# Substitutions in a minibinder against an Ignicoccus metallophosphoesterase

The target is a metallophosphoesterase from Ignicoccus.

Target sequence: MKVLHVSDVHCAAEKLKGVLRREEYDLVVATGDFECLSVVHALEEAKAPVLAVTGNLDDPEIADLLEELGYSVENKVREVNGKRFAGLSGQEPRTSAELLMRLEFDVLLSHYPPKGVVDKAWNGAHIGLVEVRKLVEEKSPEFVHCGHVHEARGWDALGQTLVVNPGPLKWGYYALVDYENKTVDFKRA

Starting binder: RKFEYEFETKEEFEDSPRSFLTMLKLNGFDEELLEDFKKNSKYYRDKFFKNEEEFNKYLEEILKKIR

In silico complex, binder last:
């Protein structure tokens, strides 16, 4: 399964549309900070199913529209192509992490990276969320799709888990993740 | 101090305080860590902002949004 991972769009709806049109993928994963309803509406142009969580800058109307369109996986599990996807709420991540501890899933969507993994700020500090790290260590999903820390674009492992931060789509960054081969192709539009 | 990432534009740098301050809120506010962040930001503040006052106003606007 080839997954298009976008994050931190920050109202750049035309860039998102461009990426959705030019790439080939079986699933879109969008990991928060849409900020504009036009960005959420741009996801309707996807050529495959869309799964999403909110980020810290997303107002309630963003979350409501993601739910209305059937894209949100916050606090629940959805199966796509034989894999179970769960999402951490960008709005209430601690409460969400506690709920997800009780669920079974293969892939985690979280706007916030696990502390210590693809979360290094420009000044060298690891600014990821401790609750996400604990969740990943306990549940050992195959993949974590995150974002938030723009300068920490990359991938790394946490145990057997592959953690991806694609960088901000606002600056043209995104990633194509091949679940079969466990490879990440970092791209810039 | 050597930086782990070097911003080339003001727009790139402006997003970093949001990420940092959000994580400071989520892990519990610490005024000492906030002041350390401001101090460590001096290089990019001087590079991209008119003065310290403009930068501090920008930080306060972010803090209002995330509180």
């Amino acid at each position: 399964m080839k997954v298009l991972h976008v994050s931190d769009v920050h109202c750049a709806a035309e860039k998102l549309k461009g990426v959705l049109r030019r790439e080939e993928y079986d699933l879109v994963v969008a990991t928060g900070d849409f900020e504009c309803l036009s960005v959420v509406h741009a996801l309707e142009e996807a050529k495959a199913p869309v799964l999403a969580v909110t980020g810290n800058l997303d107002d309630p109307e963003i979350a409501d529209l993601l739910e209305e369109l059937g894209y949100s996986v916050e606090n629940k599990v959805r199966e796509v192509n034989g894999k179970r996807f769960a999402g951490l709420s960008g709005q209430e991540p601690r409460t969400s992490a506690e709920l997800l501890m009780r669920l079974e899933f293969d892939v985690l969507l979280s706007h916030y990276p696990p502390k210590g993994v693809v979360d290094k700020a420009w000044n060298g500090a690891h600014i990821g969320l401790v609750e996400v790290r604990k969740l990943v260590e306990e549940k050992s999903p195959e993949f974590v799709h995150c974002g938030h820390v723009h300068e920490a674009r990359g991938w790394d492992a946490l145990g057997q888990t592959l953690v991806v931060n694609p960088g901000p789509l606002k600056w043209g960054y995104y990633a194509l993740v091949d679940y079969e081969n466990k490879t990440v192709d970092f791209k810039r539009a | 101090r050597k930086f782990e990432y070097e911003f080339e534009t003001k727009e790139e740098f402006e997003d970093s305080p949001r990420s940092f301050l959000t994580m400071l809120k989520l892990n519990g506010f610490d005024e000492e860590l906030l002041e350390d962040f401001k101090k460590n930001s001096k290089y990019y503040r001087d590079k991209f902002f008119k003065n310290e006052e403009e930068f501090n106003k920008y930080l306060e606007e972010i803090l209002k949004k995330i509180r």

All structures and binding effects here are computed predictions that experiments would have to confirm.

## Step 1: Ser19→Asn

Binder Ser19, in helix 1, packed against and hydrogen-bonded to target His148. Asparagine improved predicted binding and became the baseline. It kept the same interactions, while binder Phe3 picked up target Gly154, so the contacts offered little explanation.

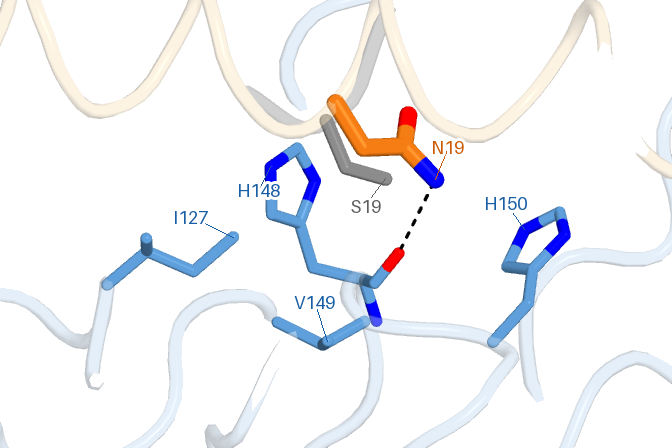
Ser19→Asn beside target His148 and His150, with the old side chain gray, the new one orange and target residues blue. Each close-up shows one of several predicted models, with close polar atoms joined by dashes; the description keeps to bonds found in a majority of the models.

## Step 2: Tyr5→Glu, Phe7→Gln, Glu11→Asp

In the binder's opening loop, Tyr5 lay against target Glu151, and Phe7 against Trp122 and Glu151. Glu11, in helix 1, touched target Trp171. The modelled interaction got much weaker, with no reliable placement of the binder. Losing aromatic cover and putting an acid near Glu151 were both plausible causes.

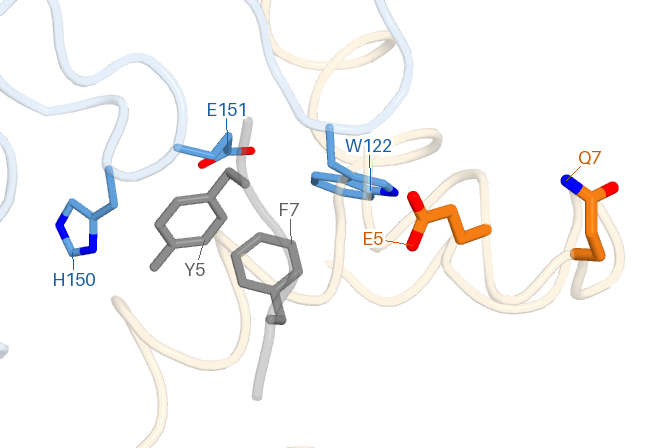
Tyr5→Glu and Phe7→Gln, overlaid on the earlier pose near target Trp122, His150 and Glu151.

## Step 3: Asn19→His

Binder Asn19 was hydrogen-bonded to target His148. Histidine alone was predicted to destabilize the complex severely, leaving the pose uncertain. Its ring was probably too bulky for a site that accepted serine and asparagine.

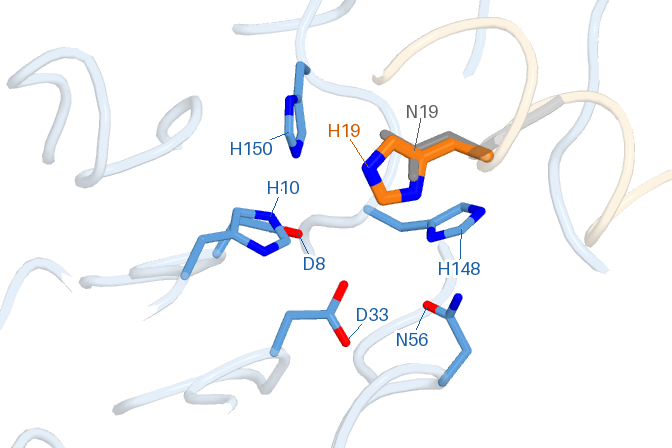
Asn19→His among target His10, Asp33, Asn56, His148 and His150.

## Step 4: Phe7→Trp, Met23→Ile, Tyr44→Lys

Binder Phe7 and Tyr44 (helix 2) both touched target Trp122, while Met23 (helix 1) nestled among target Tyr112, Ile127, Gly128, Leu129 and His148. This variant was far less likely to bind, by the model, and had no dependable pose. Branched isoleucine may have lacked methionine's flexible reach, but either change around Trp122 could also have been responsible.

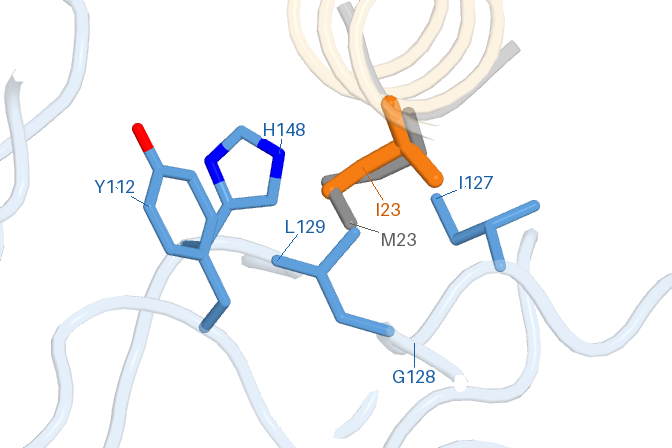
Met23→Ile near target Tyr112, Ile127, Leu129 and His148.

## Step 5: Glu4→Lys, Phe20→Tyr, Asn40→Ser

Binder Glu4 had no lasting contact, Phe20 (helix 1) rested on target Ala121 and Ile127, and Asn40 (helix 2) grazed target Trp122 and Asn123. The variant was superior by the score, and all three substitutions entered the baseline.

Lys4 stayed unengaged. Tyr20 kept the ring's packing and extended it to target Trp122, Asn123 and Ala125, and both Tyr20 and Ser40 hydrogen-bonded to Asn123. Hydroxyls likely suited this partly polar loop, though neither was tested alone.

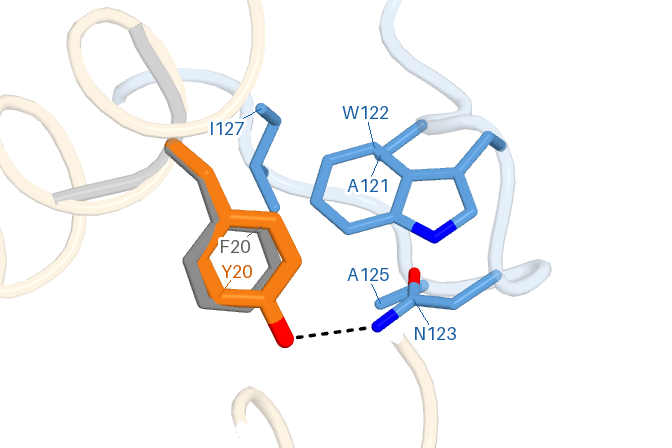
Phe20→Tyr beside target Ala121, Trp122, Asn123, Ala125 and Ile127.

## Step 6: Phe3→Arg, Tyr5→Gln, Tyr20→Ser

Binder Phe3 contacted target Arg153, Gly154 and Phe186, Tyr5 touched Glu151, and Tyr20 spanned the target's Trp122 loop. Predicted binding was sharply reduced, and no convincing pose emerged. Removing three aromatic rings probably cost too much packing.

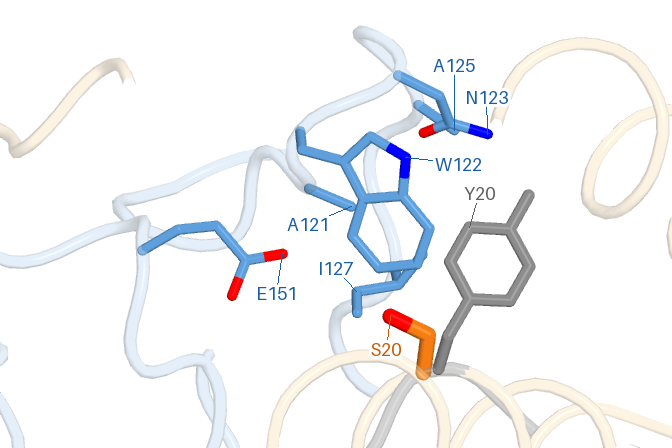
Tyr20→Ser near target Ala121, Trp122, Asn123 and Ile127.

## Step 7: Arg1→Ala, Phe3→Leu, Lys25→His

Binder Arg1 packed on target Trp155 and shared a backbone hydrogen bond with it. Phe3 lay by target Arg153, Gly154 and Phe186, and Lys25 had no regular partner. Predicted binding was essentially unchanged, so the baseline stood. Ala1 kept the backbone bond, Leu3 still reached Arg153 and Phe186, and His25 stayed free, suggesting modest demands on these side chains.

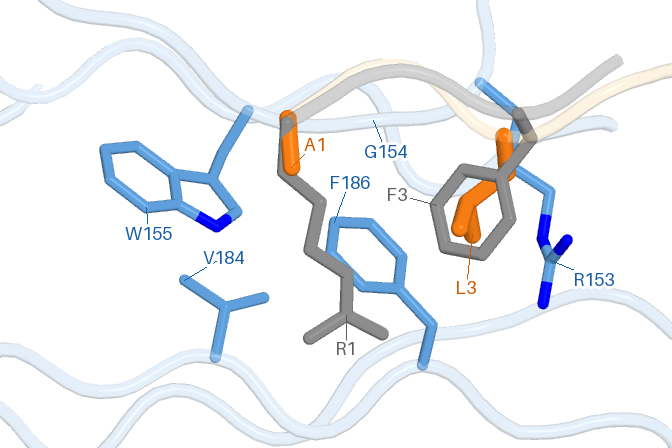
Arg1→Ala and Phe3→Leu near target Arg153, Trp155 and Phe186.

## Step 8: Glu12→Gln, Pro17→Ala, Tyr58→Met

In binder helix 1, Glu12 packed on target Trp171 and Pro17 brushed Trp122. Tyr58, in helix 3, made no consistent target contact. The modelled interaction got much stronger, and this trio was carried forward.

The new residues touched the same partners, while binder Arg1 and Phe3 actually lost contacts, so the interface did not explain the gain. Replacing proline may have steadied helix 1, since alanine can donate the backbone hydrogen bond that proline cannot, but that substitution was never isolated.

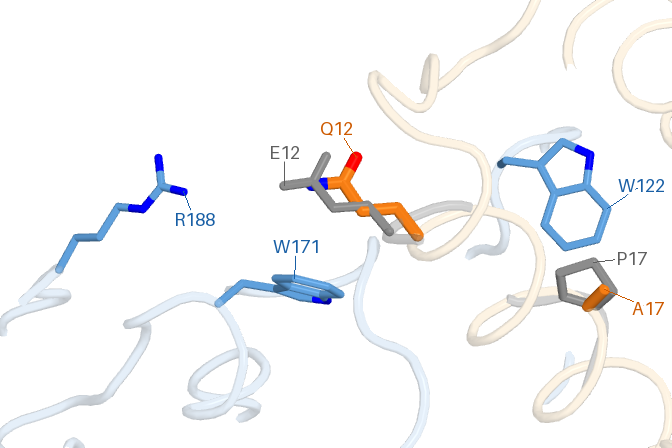
Glu12→Gln and Pro17→Ala with target Trp122, Trp171 and Arg188.

## Step 9: Thr22→Val, Met23→Ser, Ile66→Thr

Binder Thr22 packed on target Asn56 and His148, Met23 filled the patch around Tyr112 and Leu129, and Ile66 (helix 3) had no steady partner. The result was inferior by the score and was dropped. Val22 kept its contacts. Ser23 hydrogen-bonded to target His148 and the Ile127 backbone but lost Tyr112, Gly128 and Leu129, so the polar bonds apparently did not repay the lost packing.

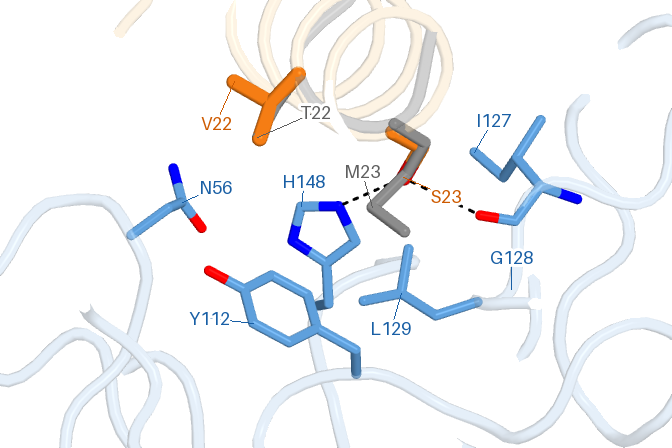
Thr22→Val and Met23→Ser near target Asn56, Tyr112, Ile127, Leu129 and His148.

## Step 10: Ser40→Pro

Binder Ser40 packed against and hydrogen-bonded to target Trp122 and Asn123. Proline was predicted to destabilize the complex and was not kept. It lost those contacts, despite new ones appearing in the binder's opening loop. Proline has no hydroxyl and may also have distorted helix 2.

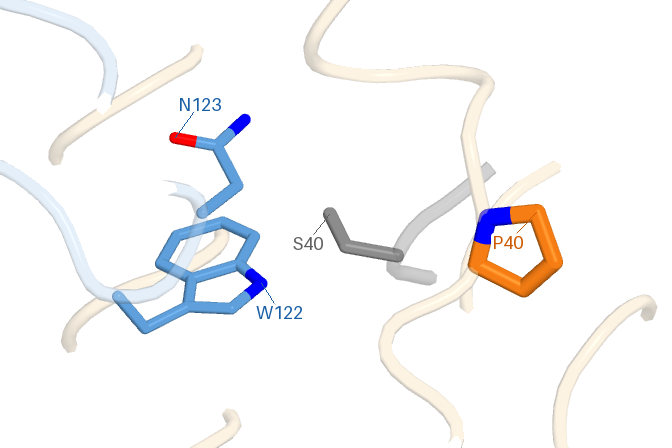
Ser40→Pro beside target Trp122 and Asn123.

## Step 11: Phe3→Ile

In this baseline, binder Phe3 only skimmed target Trp122 and Asn123. Isoleucine left predicted binding about level, and phenylalanine stayed. Ile3 just brushed Trp122, consistent with a peripheral position.

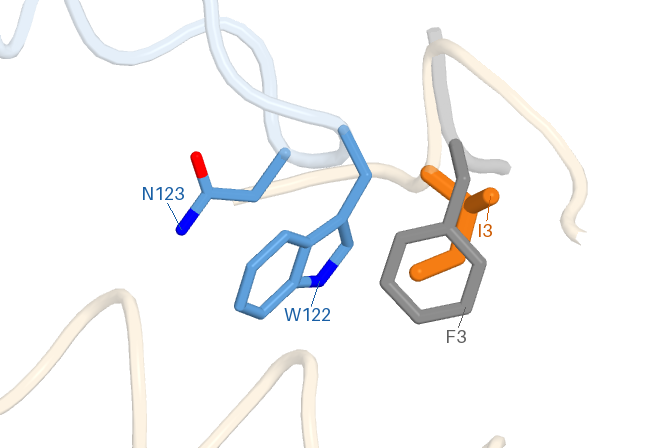
Phe3→Ile near target Trp122 and Asn123.

## Step 12: Gln12→Glu, Ala17→Leu, Asp36→Glu

Binder Gln12 touched target Trp171, Ala17 grazed Trp122, and the backbone of Asp36 (helix 2) hydrogen-bonded to Asn123. By the model, the variant was much less likely to bind.

Glu12 and Glu36 preserved their contacts. Leu17 now pressed on Trp122, while binder Ser40 lost its hold on that residue. Leucine may have crowded the tryptophan, although the restored charge at position 12 could also have mattered.

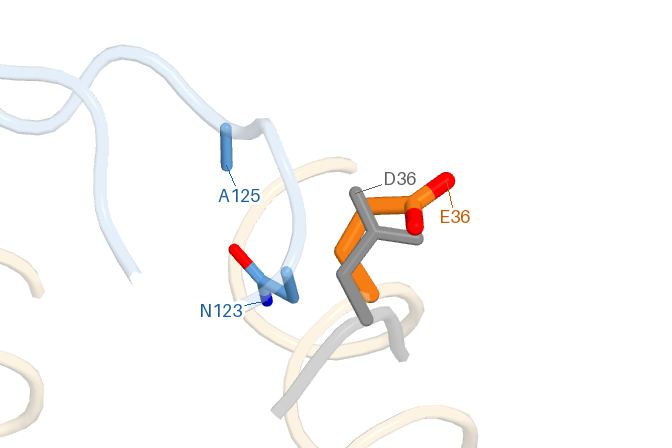
Asp36→Glu beside target Asn123 and Ala125.

## Step 13: Phe13→Tyr, Arg18→Ser, Asn19→Leu

Along binder helix 1, Phe13 packed on target Trp122 and Arg18 on Leu57, while Asn19 hydrogen-bonded to His148 and now also His150. Predicted binding was greatly reduced.

Tyr13 still touched Trp122, but Ser18 lost Leu57. Leu19 packed on both histidines and kept its backbone hydrogen bond, yet could make none through its side chain. A nonpolar group in this polar site was a likely contributor.

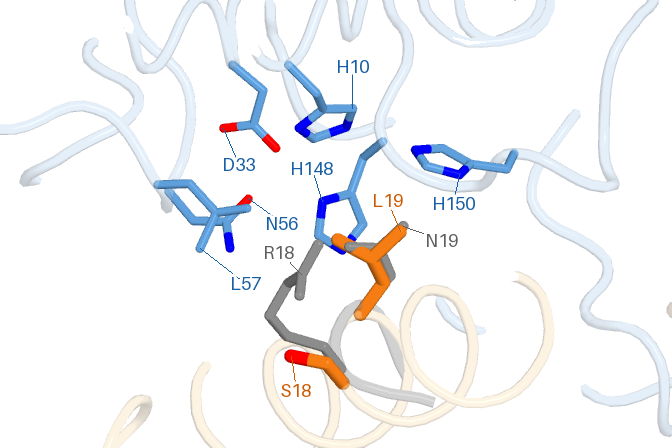
Arg18→Ser and Asn19→Leu near target Asn56, Leu57, His148 and His150.

## Step 14: Arg18→His, Asp36→Asn, Phe37→Tyr

Binder Arg18 touched target Leu57, Asp36 bonded through its backbone to Asn123, and Phe37 (helix 2) packed on Trp122. The modelled interaction was about as strong as before, so the baseline remained. His18 and Tyr37 kept their partners, while Asn36 lost its bond. Other contacts with Trp122 loosened as binder Phe3 gained some near target Arg153, perhaps offsetting the loss.

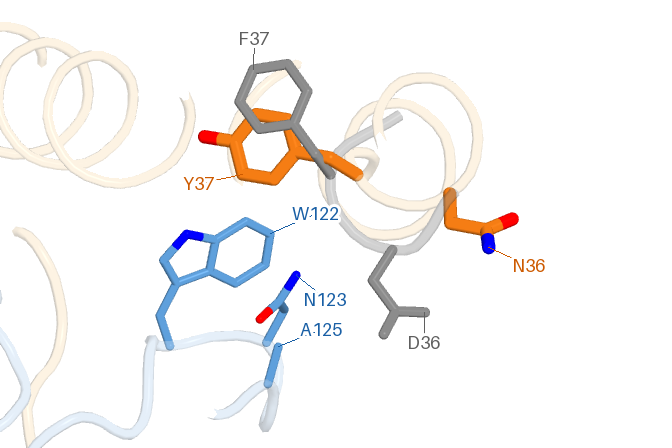
Asp36→Asn and Phe37→Tyr near target Trp122, Asn123 and Ala125.

## Step 15: Lys4→Tyr, Glu11→Arg, Tyr20→Gln

Binder Lys4 now shared a backbone hydrogen bond with target Trp122. Glu11 formed a salt bridge with target Lys170 and touched Trp171, and Tyr20 covered the Trp122 loop. This combination was inferior by the score.

Tyr4 disengaged, and Arg11 hardly reached Lys170, whose charge would repel it. Gln20 still bonded to Asn123 but packed only on Ile127, suggesting that a hydrogen bond could not replace the ring.

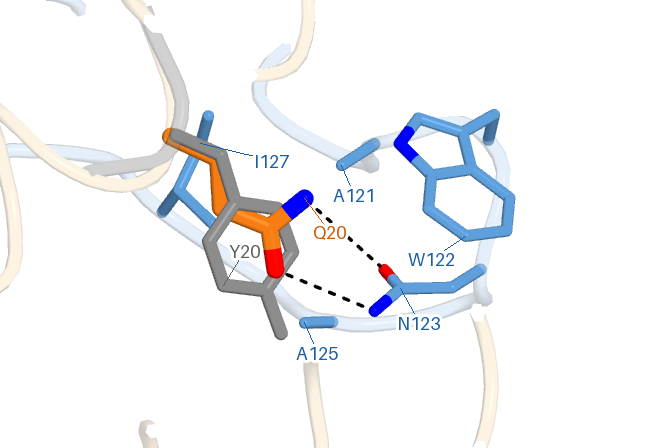
Tyr20→Gln beside target Ala121, Trp122, Asn123, Ala125 and Ile127.

## The resulting design

The step 8 design was the best overall, far superior to the start by the score and with a confidently predicted interface. It carried Glu4→Lys, Glu12→Gln, Pro17→Ala, Ser19→Asn, Phe20→Tyr, Asn40→Ser and Tyr58→Met.

Final binder: RKFKYEFETKEQFEDSARNYLTMLKLNGFDEELLEDFKKSSKYYRDKFFKNEEEFNKMLEEILKKIR

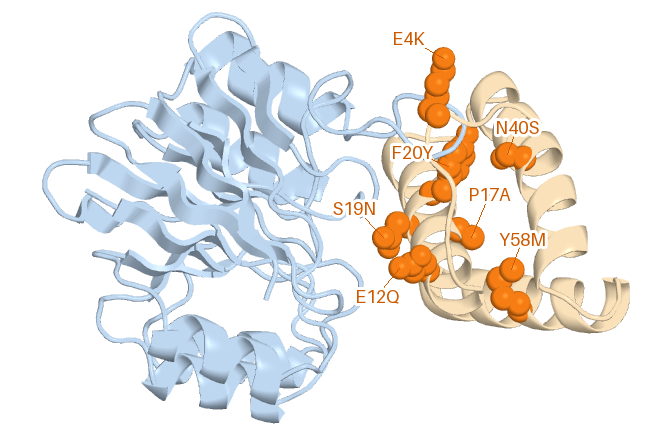
The final complex, with the target pale blue, the binder pale orange and the side chains changed from the start as orange spheres.

## What this target wants from a binder

The predictions favored surrounding target Trp122 with aromatic rings, supplied by binder Tyr5, Phe7, Phe13, Tyr20, Phe37 and Tyr44. Tyr20 and Ser40 added hydrogen bonds to target Asn123. Near target His148 and His150, binder position 19 did best with compact, polar asparagine. The preferred designs also had long, flexible Met23 in the Tyr112 and Leu129 patch, acidic Glu11 and Asp15 facing target Lys170, and small Ala17 beside Gln12's helix turn. Binder positions 1, 3 and 25 appeared more forgiving.

The clearest things to avoid, each tested alone, were histidine at binder position 19 and proline at 40. Combined substitutions also argued, less directly, against stripping the aromatic rings, shortening Met23, placing leucine at 17 or 19, and reversing the charge at 11.